# Editing a nanobody against a DUF5615 domain

This site on a DUF5615 domain-containing protein from Bacteroidota poses a mixed chemical problem. A binder has to satisfy the backbone hydrogen-bonding groups of an exposed strand, cover the hydrophobic side chains around it, and accommodate acidic residues nearby. The structures and binding effects described here are predicted, not measured, and may be mistaken.

Target sequence: MLLNMKLLFDENISYRIVKKIAEHFHDSAHVSNFGLIHADDQNVRTFAESNQFAIVTNDSDFNEMAMLYGFPPKIIWLQTGNLRTDDIARLLIKHKENIMSFSENKVNSVLIITI

Starting nanobody: QVQLQESGGGLVQAGGSLRLSCAASGNTSSINLTGWYRQAPGKERELVASIFNNGNTRYADSVKGRFTISRDNAKNTVYLQMNSLKPEDTAVYYCAAGVFRNLDGLDALYLGSFYWGQGTQVTVSS

Numbering is sequential along each chain, not an antibody scheme. At the start, the binder's CDR3 pairs with the target backbone from V110 to T114, its framework covers target M67 and L68, and its CDR2 faces target D61 and E64. Each round edits the template, meaning the best design so far.

## Round 1

From what the model says, A to T at position 108 likely has little effect on binding. This CDR3 residue keeps its backbone pairing with target T114 and now packs against target T114 and I115. It also gives up another hydrogen bond to T114, and binder L103 leaves target N98, so gains and losses may cancel. The template is unchanged.

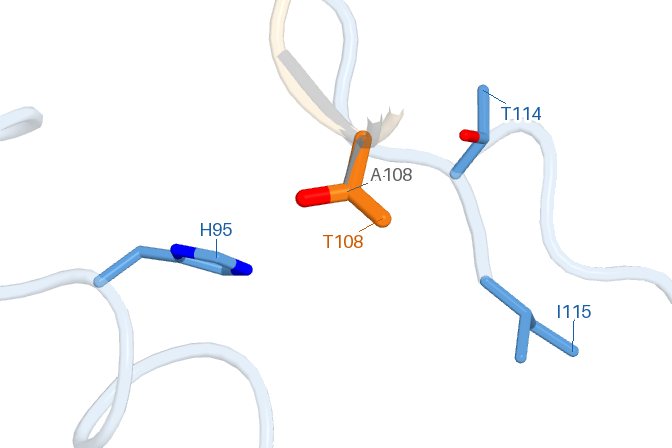
A to T at position 108 beside target H95, T114 and I115, with the old side chain gray, the new one orange and target residues blue. In every panel, a dashed line is a polar contact in that particular model; a bond that most other predictions lack is treated as absent in the text.

## Round 2

Per the model, binding moves downward after F to D at position 114. In the template, this CDR3 ring lies on target A66, M67 and V110. The variant has no reliable pose to inspect, but a short, charged side chain is plausibly a poor cover for that hydrophobic patch in this setting. The edit is dropped.

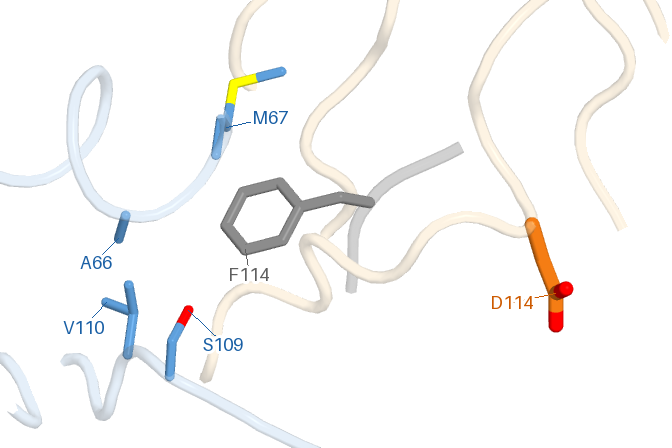
F to D at position 114, overlaid on the earlier pose, with target A66, M67, S109 and V110.

## Round 3

With A to T at position 108 and G to A at position 112 installed, the nanobody is predicted to be a superior binder. Binder A112 keeps the glycine's backbone hydrogen bonds to target N108 and V110, and its methyl adds packing against V110. Binder D107 and L111 gain contacts with target T114 and L111 respectively, while binder L33 and L103 lose theirs.

The threonine alone made little difference, so the alanine probably drives the gain, perhaps by also stiffening the paired strand. Both edits enter the template.

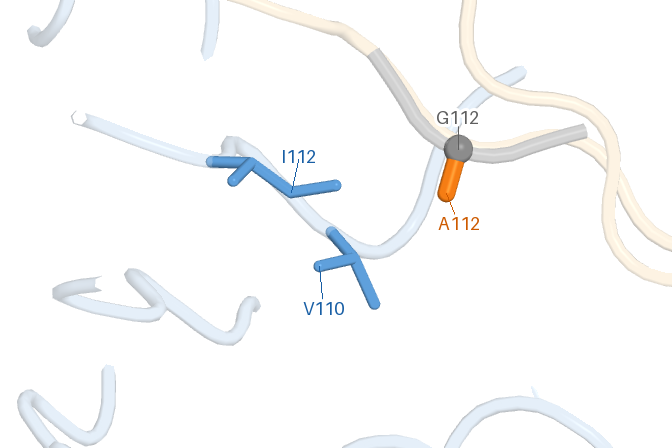
G to A at position 112, with target V110 and I112.

## Round 4

Judged against the template, D to S at position 107 confers essentially no change in predicted binding. This CDR3 residue hydrogen-bonds to target T114 through backbone both before and after, which suggests that its charge contributes little. The template keeps D107.

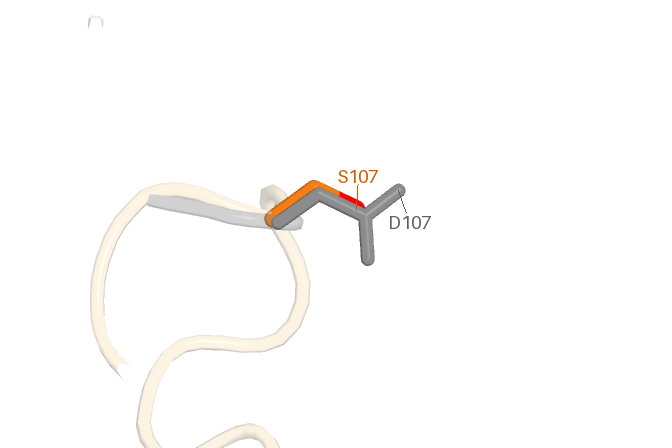
D to S at position 107, with no target residue close enough to draw.

## Round 5

Following S to T at position 50 and R to K at position 58, the binder is expected to hold the target about as tightly as the template does. In CDR2, S50 only grazes target E64, and T50 finds no lasting contact. Binder K58 loses the arginine's hydrogen bond to target S60 but preserves the salt bridges to D61 and E64, so either cation appears to serve. Neither edit is kept.

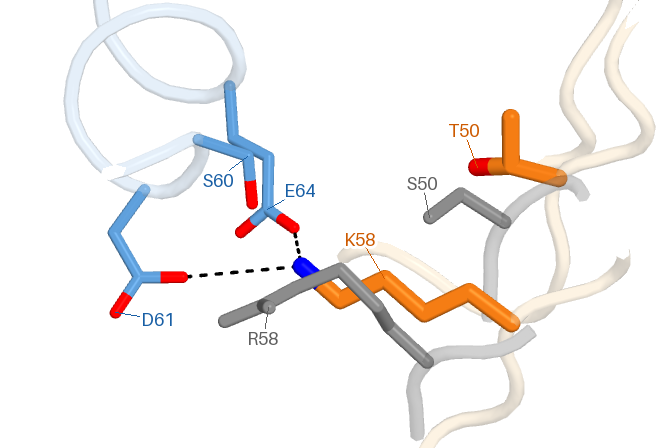
R to K at position 58 and S to T at position 50, with target S60, D61 and E64.

## Round 6

From what the model says, R to Y at position 58 together with D to N at position 107 likely diminishes binding greatly. No dependable pose emerges. Tyrosine lacks the charge that binder R58 offers target D61 and E64, whereas asparagine could in principle keep the backbone bond at 107. That casts suspicion on position 58, though this pair cannot separate the effects. Both are discarded.

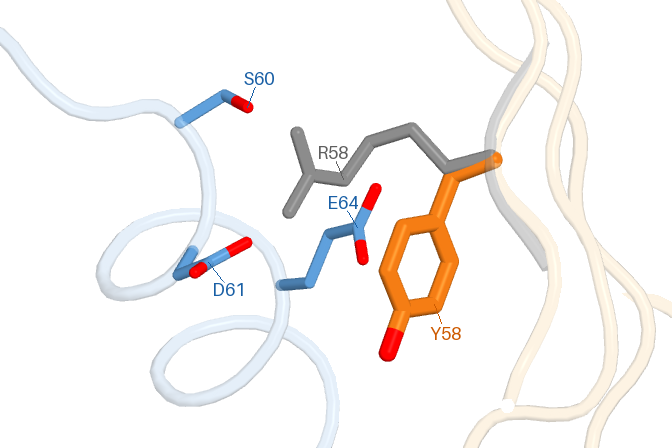
R to Y at position 58, overlaid on the earlier pose, with target S60, D61 and E64.

## Round 7

Per the model, binding moves downward after R to Y at position 58 alone. The ring merely brushes target D61, and the salt bridges and the hydrogen bond to target S60 are gone. This supports a role for positive charge here. The drop is smaller than in round 6, so the asparagine may have added to that loss. R58 stays.

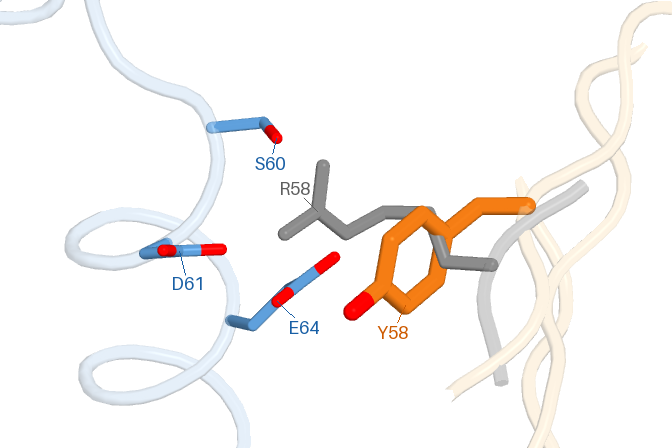
R to Y at position 58, with target S60, D61 and E64.

## Round 8

With R to N at position 58 and L to H at position 109 installed, the nanobody is predicted to be an inferior binder. Neutral N58 touches target G81 in place of the acidic pair. In CDR3, L109 nestles against target H95, N98 and I113, whereas the more polar H109 makes only a backbone pairing with target I112. Either loss could explain the decline, and the template stands.

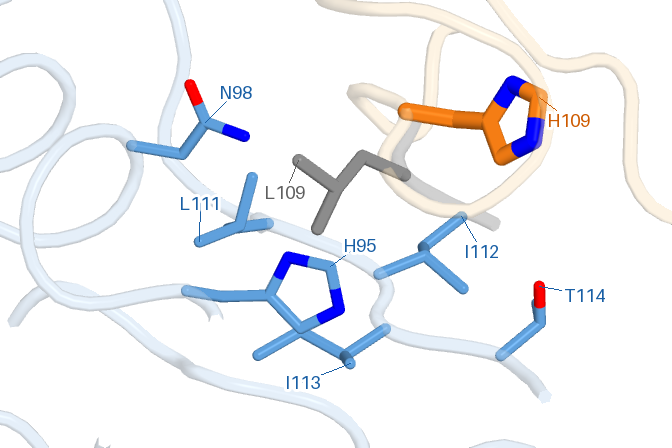
L to H at position 109, with target H95, N98 and L111 through T114.

## Round 9

Judged against the template, S to T at position 113 confers no appreciable change in modelled binding. Both small hydroxyl residues hydrogen-bond from CDR3 to target N108, and the extra methyl finds no new partner. The edit is not carried forward.

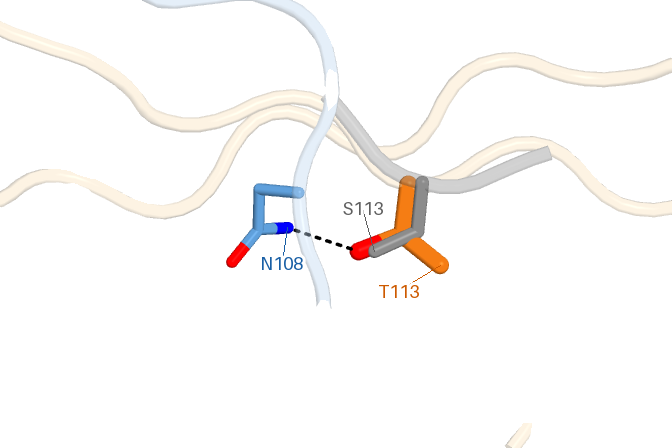
S to T at position 113, with target N108.

## Round 10

Following T to Y at position 108 and Y to V at position 110, the binder is expected to hold the target less tightly. Binder Y108 adds packing on target H95 and T114. Binder V110 keeps its pairing and packing with target I112 but no longer reaches T114, and binder A112 stops packing on target V110. The lost coverage may outweigh the new contacts, although neither edit is isolated. Both are dropped.

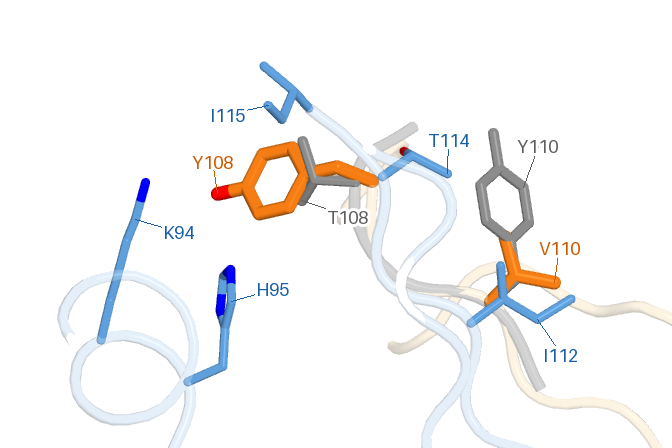
T to Y at position 108 and Y to V at position 110, with target K94, H95, I112, T114 and I115.

## Round 11

From what the model says, Y to L at position 110 with F to D at position 114 likely leaves binding about the same. Binder L110 retains target I112 but loses T114. Binder D114 touches only M67 of the hydrophobic patch, while binder F52 gains target S60. The contacts do not explain why the aspartate is tolerated here and not in round 2; its cost evidently depends on context. The template is unchanged.

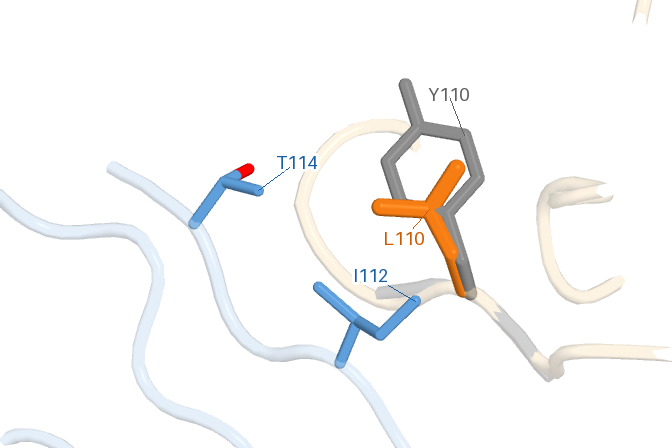
Y to L at position 110, with target I112 and T114.

## Round 12

Per the model, binding moves upward after S to Y at position 113. The serine's hydrogen bond to target N108 gives way to packing against the same residue. A broad ring may cover this loop better than a small hydroxyl group, which water can readily replace. Binder F52, R58 and A96 also gain packing on target S60, D61 and M67 respectively. Y113 joins the template.

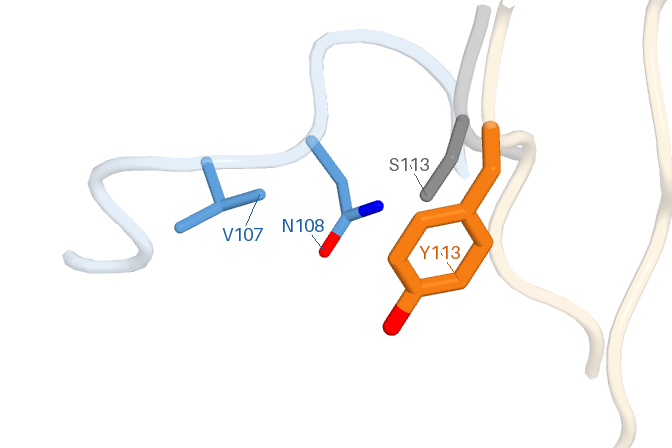
S to Y at position 113, with target V107 and N108.

## Round 13

With N to S at position 56 and F to D at position 114 installed, the nanobody is predicted to be a far inferior binder. Its pose cannot be placed with confidence. Binder N56, in CDR2, has no stable target contact to lose, so removing the ring from target A66, M67 and V110 is the likelier cause. Round 11 leaves that inference uncertain. Neither edit is kept.

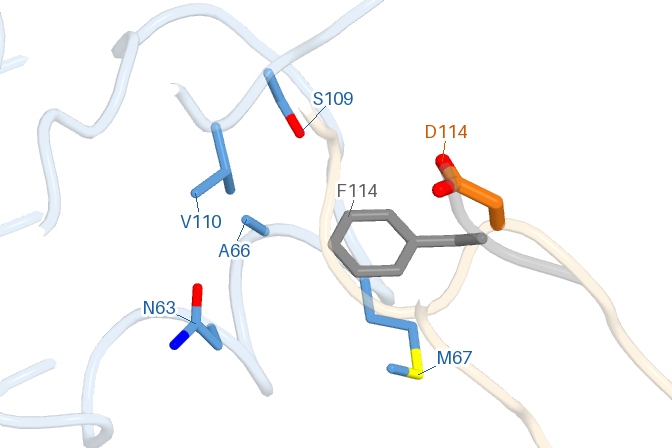
F to D at position 114, overlaid on the earlier pose, with target N63, A66, M67, S109 and V110.

## Round 14

Judged against the template, F to I at position 100 with Y to F at position 113 confers diminished predicted binding. Binder F113 still packs on target N108. In CDR3, however, F100 spans target W77 and I112, and the shorter I100 reaches only I112. Binder F52 also leaves target S60 and W77, and binder L47 leaves E64. Uncovering W77 is a plausible cause, though the missing tyrosine hydroxyl may matter too. The template stands.

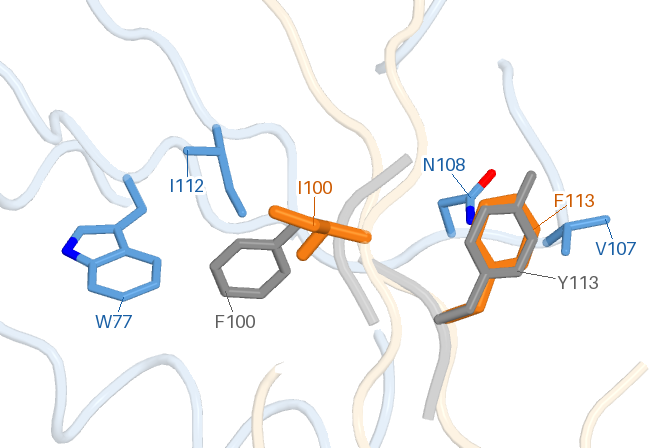
F to I at position 100 and Y to F at position 113, with target W77, V107, N108 and I112.

## Round 15

Following L to I at position 33 and G to A at position 98, the binder is expected to hold the target more tightly. In CDR1, L33 rests on target M67, whereas the β-branched I33 packs on W77. Binder A98, like the glycine, only skims M67, but it might steady the base of CDR3. Binder S50, R58 and D107 shed some contacts. The credit cannot be divided, and both edits enter the template.

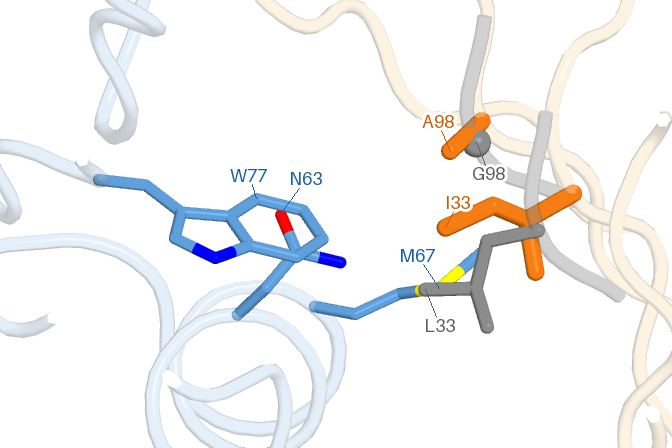
L to I at position 33 and G to A at position 98, with target N63, M67 and W77.

## Round 16

From what the model says, A to L at position 97 with Y to V at position 110 likely diminishes binding sharply. The binder shifts on the target. At the base of CDR3, L97 loses the alanine's faint contact with target M67. Binder V110 abandons its pairing with target I112 and lands on N108, binder T108 unpairs from target T114, and binder F100 leaves W77. Valine kept its pairing in round 10, so the bulky leucine may help displace the loop. Both edits are discarded.

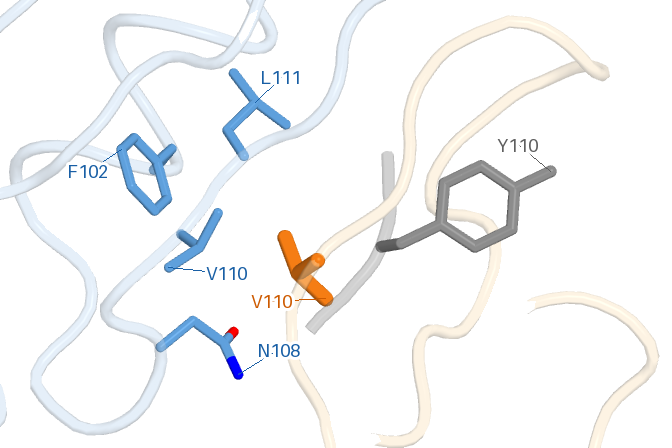
Y to V at position 110, with the old binder overlaid on the new pose, beside target F102, N108, V110 and L111.

## What the target wants

The best design comes from round 15 and is predicted to bind far better than the start, with a confidently modelled interface. It carries I33, A98, T108, A112 and Y113.

Final nanobody: QVQLQESGGGLVQAGGSLRLSCAASGNTSSINITGWYRQAPGKERELVASIFNNGNTRYADSVKGRFTISRDNAKNTVYLQMNSLKPEDTAVYYCAAAVFRNLDGLDTLYLAYFYWGQGTQVTVSS

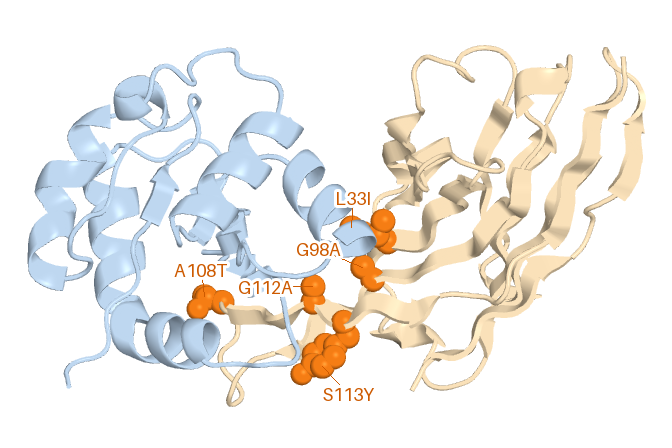
The final complex, with the target pale blue, the binder pale orange and side chains that differ from the start as orange spheres.

The predictions favor a CDR3 whose backbone at positions 108, 110 and 112 pairs with target T114, I112 and V110, with side chains covering the surface alongside. That means a small methyl at 112 against target V110 and tyrosine at 113 against N108. It also means keeping leucine at 109 against target I113 and tyrosine at 110 over I112 and T114.

Hydrophobic cover is favored elsewhere too: binder I33 and F100 on target W77, binder F114 on A66 and M67, and framework Y37 on M67 and L68. Arginine or lysine is preferred at binder position 58, although its salt bridges are not among the final modelled contacts.

The predictions argue against neutral residues at 58 and, in most settings tried, aspartate at 114. Valine at 110, histidine at 109, isoleucine at 100 and leucine at 97 also call for caution, though each appears only alongside another edit.